# Nanobody design against a Paraburkholderia DUF1488 domain-containing protein

Target, the DUF1488 domain-containing protein: MSSHLLIWAAVSHNSDGVVFQVRIAHGLQRFYVSRRVLEDVFDLERRASDARQLELFYQSLERIQVRASKKRSIASSDTVALLTTDFIPSGKKDSRSDLHTAARSAM

Starting nanobody, numbered sequentially along the chain: QVQLVESGGGLVQAGGSLRLSCAASGFISNINLIAWYRQAPGKEREWVAAIFRGIDSTKYADSVKGRFTISRDNAKNTVYLQMNSLKPEDTAVYYCYVFTGDEYWGQGTQVTVSA

The two are predicted to dock like this:
Amino acid sequence: MSSHLLIWAAVSHNSDGVVFQVRIAHGLQRFYVSRRVLEDVFDLERRASDARQLELFYQSLERIQVRASKKRSIASSDTVALLTTDFIPSGKKDSRSDLHTAARSAM
Amino acid sequence: QVQLVESGGGLVQAGGSLRLSCAASGFISNINLIAWYRQAPGKEREWVAAIFRGIDSTKYADSVKGRFTISRDNAKNTVYLQMNSLKPEDTAVYYCYVFTGDEYWGQGTQVTVSA
């Protein structure tokens, strides 16, 4: 589970995605998910309104926060962009995921 | 209960080609991500190629760009990995992966590239 607490989210000034801020162990971290990432990863429709971008962001918040928690900036003032590749699992063994898959295969 | 089944692995000489296939045993709705992973002996499993549903955006690991191509045939509900210009470093078990909100993994197919 993500330990981040969402503080705020807003559509960028040029209607090109969502900027959001979360509380982390050492303060606040700002993140950005572009319109393109919303389209590629979260199936946002073309020409979506600002309201629609934000709606989809909130519908997908848990998944976004999980990936944000794994990508932090050393510099506290930086906005960290989440890229499409950040939503591809690394493949490193997660004992819970691997056990779940193995159990299904055995059944 | 959906199972993913990989096929097309085998032994091939360096410079050769193989095409891997991944078929689902049943209906899967709301596919968000389809990907191929590989695990070489003594190494962690690593991502190779992916297709996101949204606009059919394809992404590749740097080690395979220009040599591997991921594609899908919606009519056959099948995903392919075309592997060209194969190198001994590509030797691994290749796994198909699907994400819908739930994760689905295949059992893997062995690819062995001899020098």

All structures and binding outcomes here were predicted, with no laboratory measurement behind them.

## Step 1: G54K/F99Y

In the starting nanobody, CDR2 Gly54 formed a backbone hydrogen bond with target Asp40, and CDR3 Phe99 lay against target Arg63. Predicted affinity rose, and this variant became the template. Lys54 rested on target Asp43, Tyr99 stayed on Arg63, and binder Lys59 reached target Ile88. A positive charge may have suited the acidic patch, though either change could have been responsible.

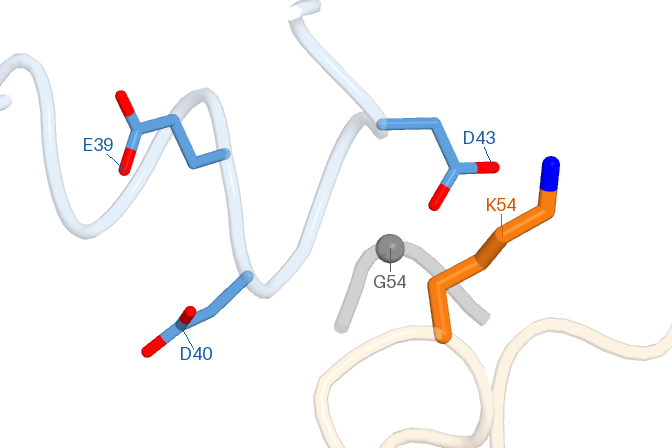
G54K beside target Glu39, Asp40 and Asp43, with the old side chain gray, the new one orange and target residues blue. In every panel, a dashed line is a polar contact in that particular model; some don't hold up in repeat predictions, and the text doesn't count them.

## Step 2: E103G

Glu103, in CDR3, only grazed target Pro89. With glycine there, predicted binding was much weaker. The pose shifted, Gly103 brushed target Thr101, and binder Lys59 left target Ile88. Losing so light a contact hardly explained the drop; glycine may have made the loop too flexible.

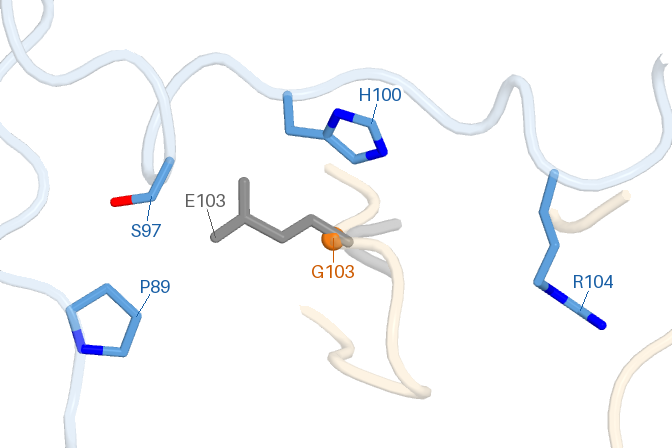
E103G with target Pro89, Ser97, His100 and Arg104.

## Step 3: F52I

The ring of CDR2 Phe52 sat among target Val41, Thr84, Phe87 and Ile88. Isoleucine came out far behind in the prediction, with no reliable placement on the target. Although also hydrophobic, its shorter, branched side chain probably could not fill the space occupied by the flat ring.

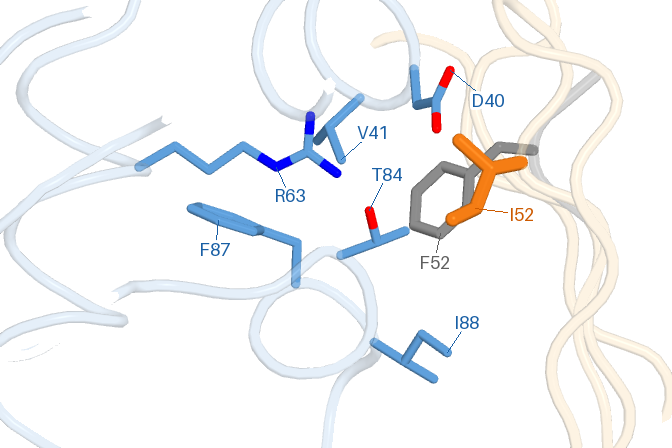
F52I laid onto the template's pose, near target Val41, Thr84, Phe87 and Ile88.

## Step 4: Y97W/Y99L

These CDR3 tyrosines leaned on the target, Tyr97 on Pro89 and Tyr99 on Arg63. The pair of changes was predicted to weaken binding sharply and left the docking uncertain. Tryptophan may have crowded the proline, or leucine may have lacked the aromatic face that suits an arginine.

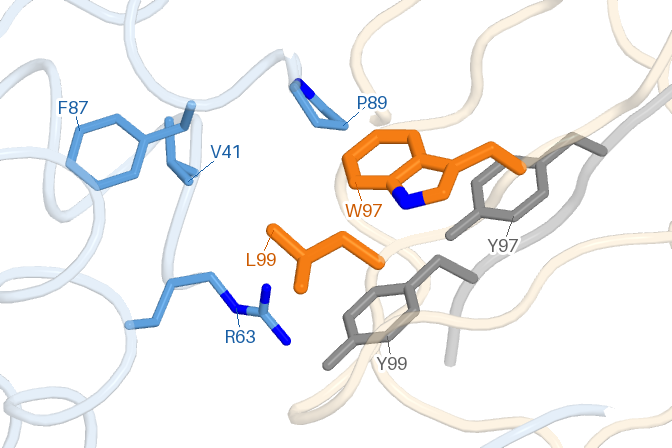
Y97W/Y99L with target Val41, Arg63, Phe87 and Pro89.

## Step 5: Y104R

CDR3 Tyr104 had no consistent contact with the target. Predicted affinity fell steeply with arginine. The new side chain also stayed clear, yet binder Asn32 lost its hydrogen bond to target Arg63, while binder Phe52 and Lys59 left target Phe87 and Thr84, respectively. The effect appeared indirect, perhaps because the ring had supported CDR3.

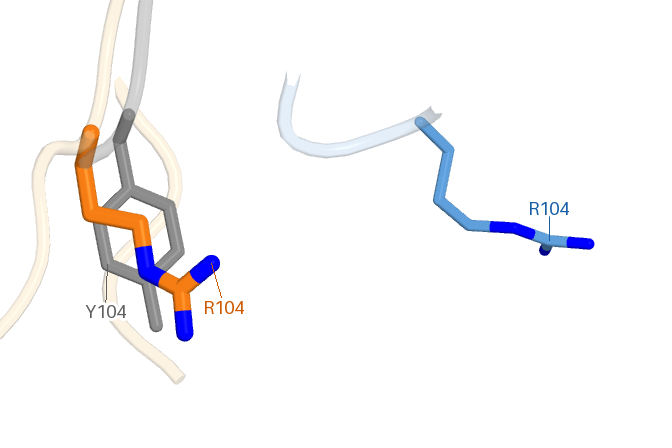
Y104R in the nanobody, shown with the target's Arg104.

## Step 6: N32S

Asn32, in CDR1, hydrogen-bonded to target Arg63 and the backbone of target Val41. Serine made predicted binding weaker. It only skimmed Arg63, and binder Phe52 slipped off target Phe87. A short hydroxyl side chain seemed unable to bridge the partners that the amide had linked.

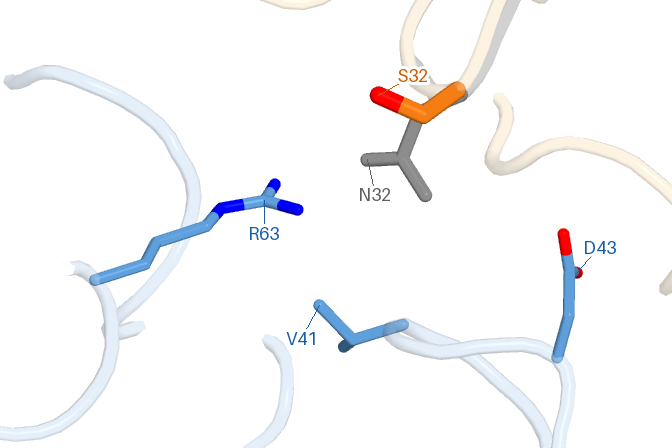
N32S near target Val41, Asp43 and Arg63.

## Step 7: N32L/S57D/Y104K

Binder Asn32 bridged target Val41 and Arg63, CDR2 Ser57 lightly touched target Asp40, and binder Tyr104 had no lasting target contact. The combination came out far behind in the prediction, and no dependable complex emerged. Each change was a plausible cause: leucine removed side-chain hydrogen bonding, aspartate put like charges together, and lysine replaced the ring at 104.

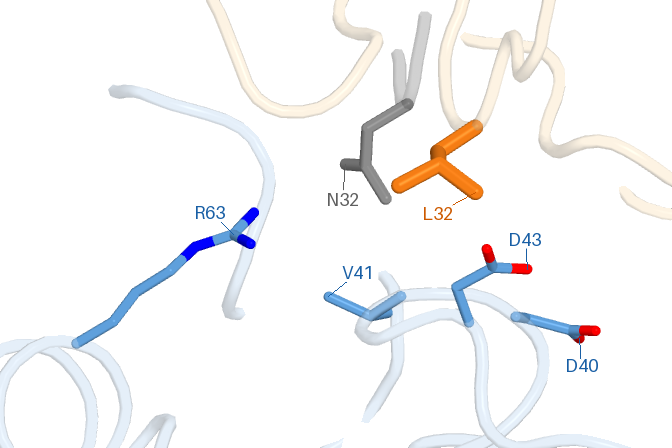
N32L with target Asp40, Val41, Asp43 and Arg63.

## Step 8: I31F/I55T

CDR1 Ile31 did not regularly meet the target, while CDR2 Ile55 lay against target Asp40. Predicted affinity was essentially unchanged, so the template stayed. Phe31 remained off the interface, and Thr55 contacted target Glu39 and Asp40, hydrogen-bonding to the latter. Binder Arg45 bonded to the backbone of target Gly91, but binder Phe52 lost target Phe87. Gains and losses may have cancelled.

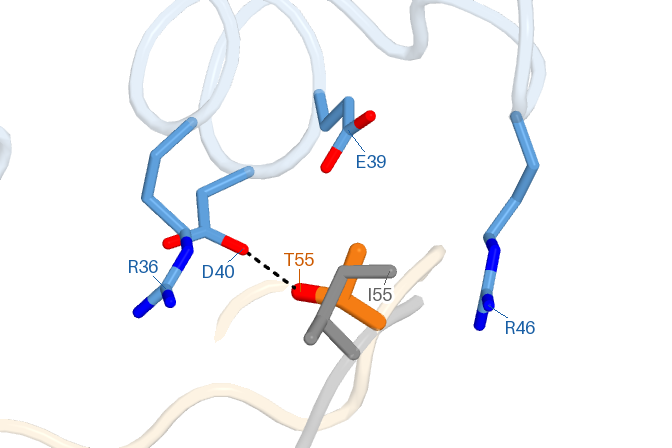
I55T among target Arg36, Glu39, Asp40 and Arg46.

## Step 9: S57D/Y104D

Binder Ser57 sat at the edge of target Asp40, and binder Tyr104 made no stable contact. The two aspartates were predicted to weaken binding greatly, and the model found no convincing pose. Repulsion from Asp40 and loss of the ring at 104 were both possible reasons, as in step 7.

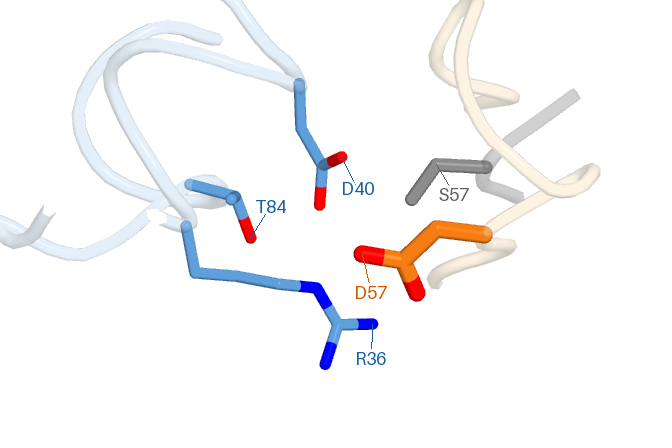
S57D near target Arg36, Asp40 and Thr84.

## Step 10: N32D/L33I/F52V

Binder Asn32 bonded to target Val41 and Arg63, its CDR1 neighbor Leu33 skirted target Phe87, Ile88 and Pro89, and binder Phe52 filled the hydrophobic patch around Val41 and Ile88. Predicted affinity fell a long way, with the binding mode unresolved. Given step 3, the small valine may have been enough to cause this, although the CDR1 changes could have contributed.

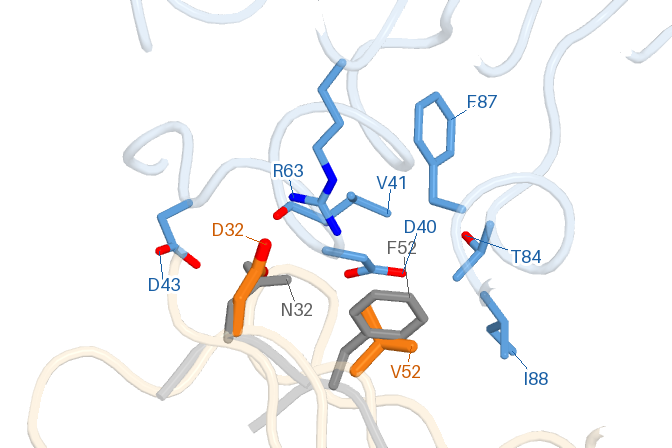
F52V and N32D laid onto the template's pose, with target Val41, Arg63, Thr84, Phe87 and Ile88.

## Step 11: Y97F/E103D/Y104F

Within CDR3, Tyr97 rested on target Pro89, Glu103 grazed it, and Tyr104 had no regular partner on the target. The prediction came out about level, and the template was kept. The pose moved, but Phe97 still covered Pro89; neither Asp103 nor Phe104 held a target contact. Both tyrosine hydroxyls looked dispensable with the rings in place.

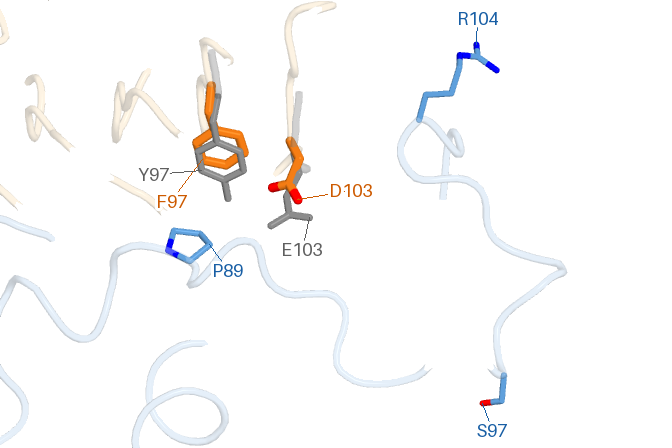
Y97F and E103D with target Pro89, Ser97 and Arg104.

## Step 12: I55T

Binder Ile55 presented a purely nonpolar side chain to target Asp40. Threonine alone was predicted to strengthen binding and entered the template. Thr55 kept the packing and added a hydrogen bond to Asp40, a likely source of the gain. Binder Trp47 formed a backbone hydrogen bond with target Ser90, while binder Phe52 gave up target Phe87. In hindsight, I31F may have masked the benefit in step 8.

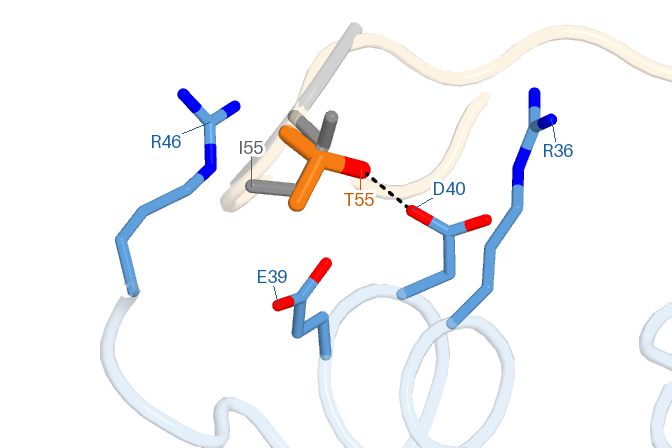
I55T beside target Asp40, with Arg36, Glu39 and Arg46 also drawn.

## Step 13: N32S/K54G/D102G

Binder Asn32 linked target Val41 and Arg63, binder Lys54 lay on target Asp43, and CDR3 Asp102 had no persistent contact. Predicted binding was weaker. Ser32 bonded to Arg63 but not Val41, Gly54 only brushed target Glu39, Asp40 and Asp43, and Gly102 stayed clear. Binder Trp47, Ser57 and Lys59 lost their respective interactions with target Ser90, Asp40 and Ile88. N32S, already costly alone, probably contributed.

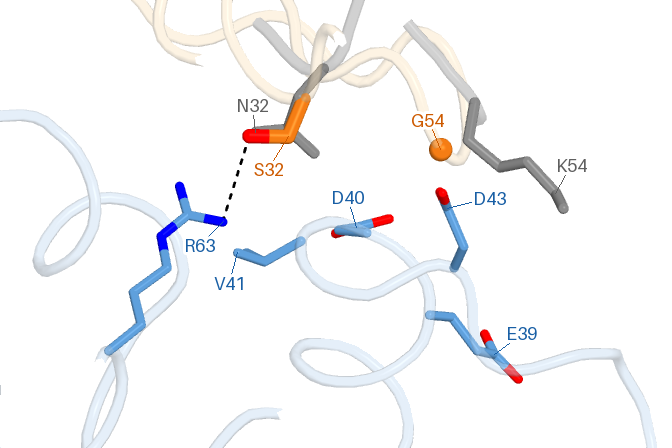
N32S and K54G with target Asp40, Val41, Asp43 and Arg63.

## Step 14: A50S/G101S

CDR2 Ala50 fitted against target Ile88, whereas CDR3 Gly101 had no sustained target contact. With both changed to serine, predicted affinity fell heavily. Ser50 scarcely met Ile88 and Ser101 remained unengaged. Hydrogen bonds from binder Asn32 to target Arg63 and from binder Trp47 to target Ser90 disappeared. A hydroxyl may have suited the nonpolar isoleucine poorly, or CDR3 may have needed glycine to turn.

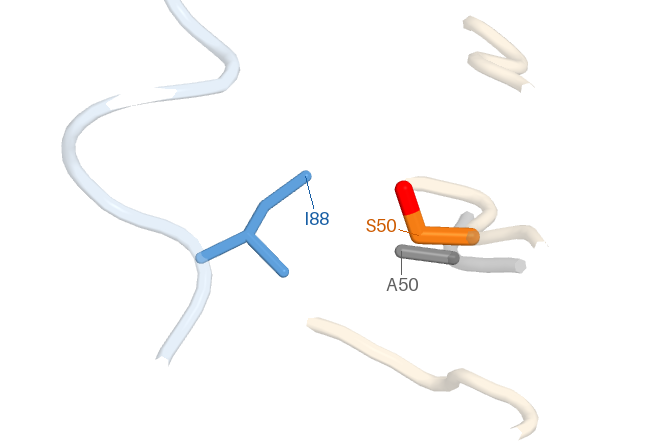
A50S next to target Ile88.

## Step 15: Y97I/E103D

Binder Tyr97 covered target Pro89, which binder Glu103 touched only lightly. This variant came out far behind in the prediction and could not be docked with confidence. Since E103D had been tolerated in step 11, isoleucine was the likelier cause, perhaps because branching close to the backbone fitted poorly there.

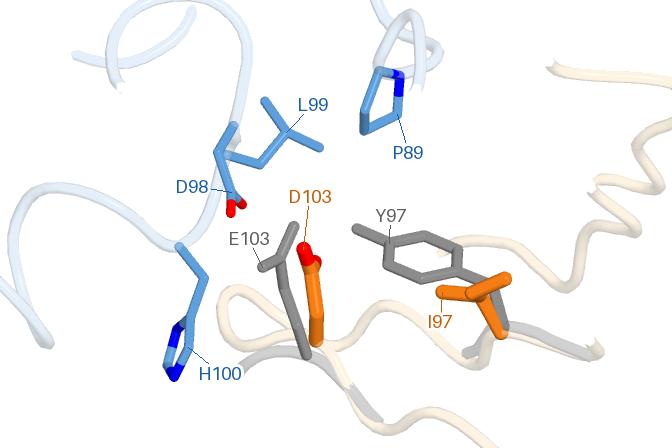
E103D and Y97I laid onto the template's pose, with target Pro89, Asp98, Leu99 and His100.

## Step 16: K54A/S57L/Y97L

Binder Lys54 lay on target Asp43, binder Ser57 now touched and hydrogen-bonded to target Asp40, and binder Tyr97 rested on target Pro89. Predicted binding was stronger, and all three changes were kept. Ala54 still met Asp43, Leu57 spanned target Asp40 and Thr84, and Leu97 stayed on Pro89. Binder Leu33 and Tyr99 also closed onto Pro89, and binder Trp105 onto target Gly91.

In exchange, binder Trp47 lost its bond to target Ser90, and binder Phe52 and Lys59 left target Asp40 and Thr84, respectively. Closer nonpolar packing may have explained the gain, though no change was tested alone. Neither a charge at 54 nor a ring at 97 appeared essential.

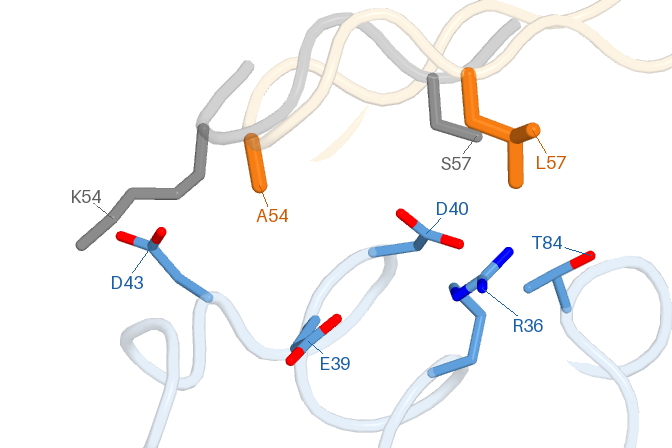
S57L and K54A with target Glu39, Asp40, Asp43 and Thr84.

## The resulting design

Step 16 gave the best design, carrying G54A/I55T/S57L/Y97L/F99Y relative to the start. Its predicted binding was far stronger than the original nanobody's, and its interface was modelled with confidence.

Final sequence: QVQLVESGGGLVQAGGSLRLSCAASGFISNINLIAWYRQAPGKEREWVAAIFRATDLTKYADSVKGRFTISRDNAKNTVYLQMNSLKPEDTAVYYCLVYTGDEYWGQGTQVTVSA

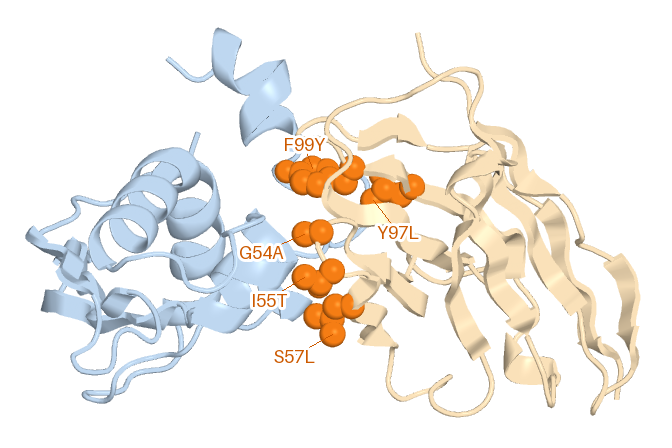
The final complex, with the target pale blue, the nanobody pale orange and side chains that differ from the start as orange spheres.

## What the predictions favored

The predictions favored an aromatic ring at binder position 52, against target Val41, Thr84 and Ile88, and asparagine at 32 to bridge the Val41 backbone and Arg63. Along the target's acidic patch, threonine at 55 supplied a hydrogen bond to Asp40, while the best design used alanine at 54 and leucine at 57 for packing.

The target's stretch from Ile88 to Lys92 was held largely by nonpolar side chains: binder Leu33, Trp47 and Ala50 met Ile88, and leucine, tyrosine or phenylalanine at 97 met Pro89. Position 99 worked with an aromatic ring against target Arg63. The framework, never varied, added hydrogen bonds from Tyr37 and Arg45 to the target backbone and a salt bridge from Glu44 to target Lys92.

In the binder, the predictions argued against isoleucine at 52, serine at 32, glycine at 103 and arginine at 104, each unfavorable alone. Aspartate at 57, serine at 50 or 101, valine at 52, leucine at 99, tryptophan or isoleucine at 97, and other charges at 104 were suspect only from combinations. Even with little direct target contact, positions 103 and 104 fared best as an acidic residue and an aromatic one, respectively.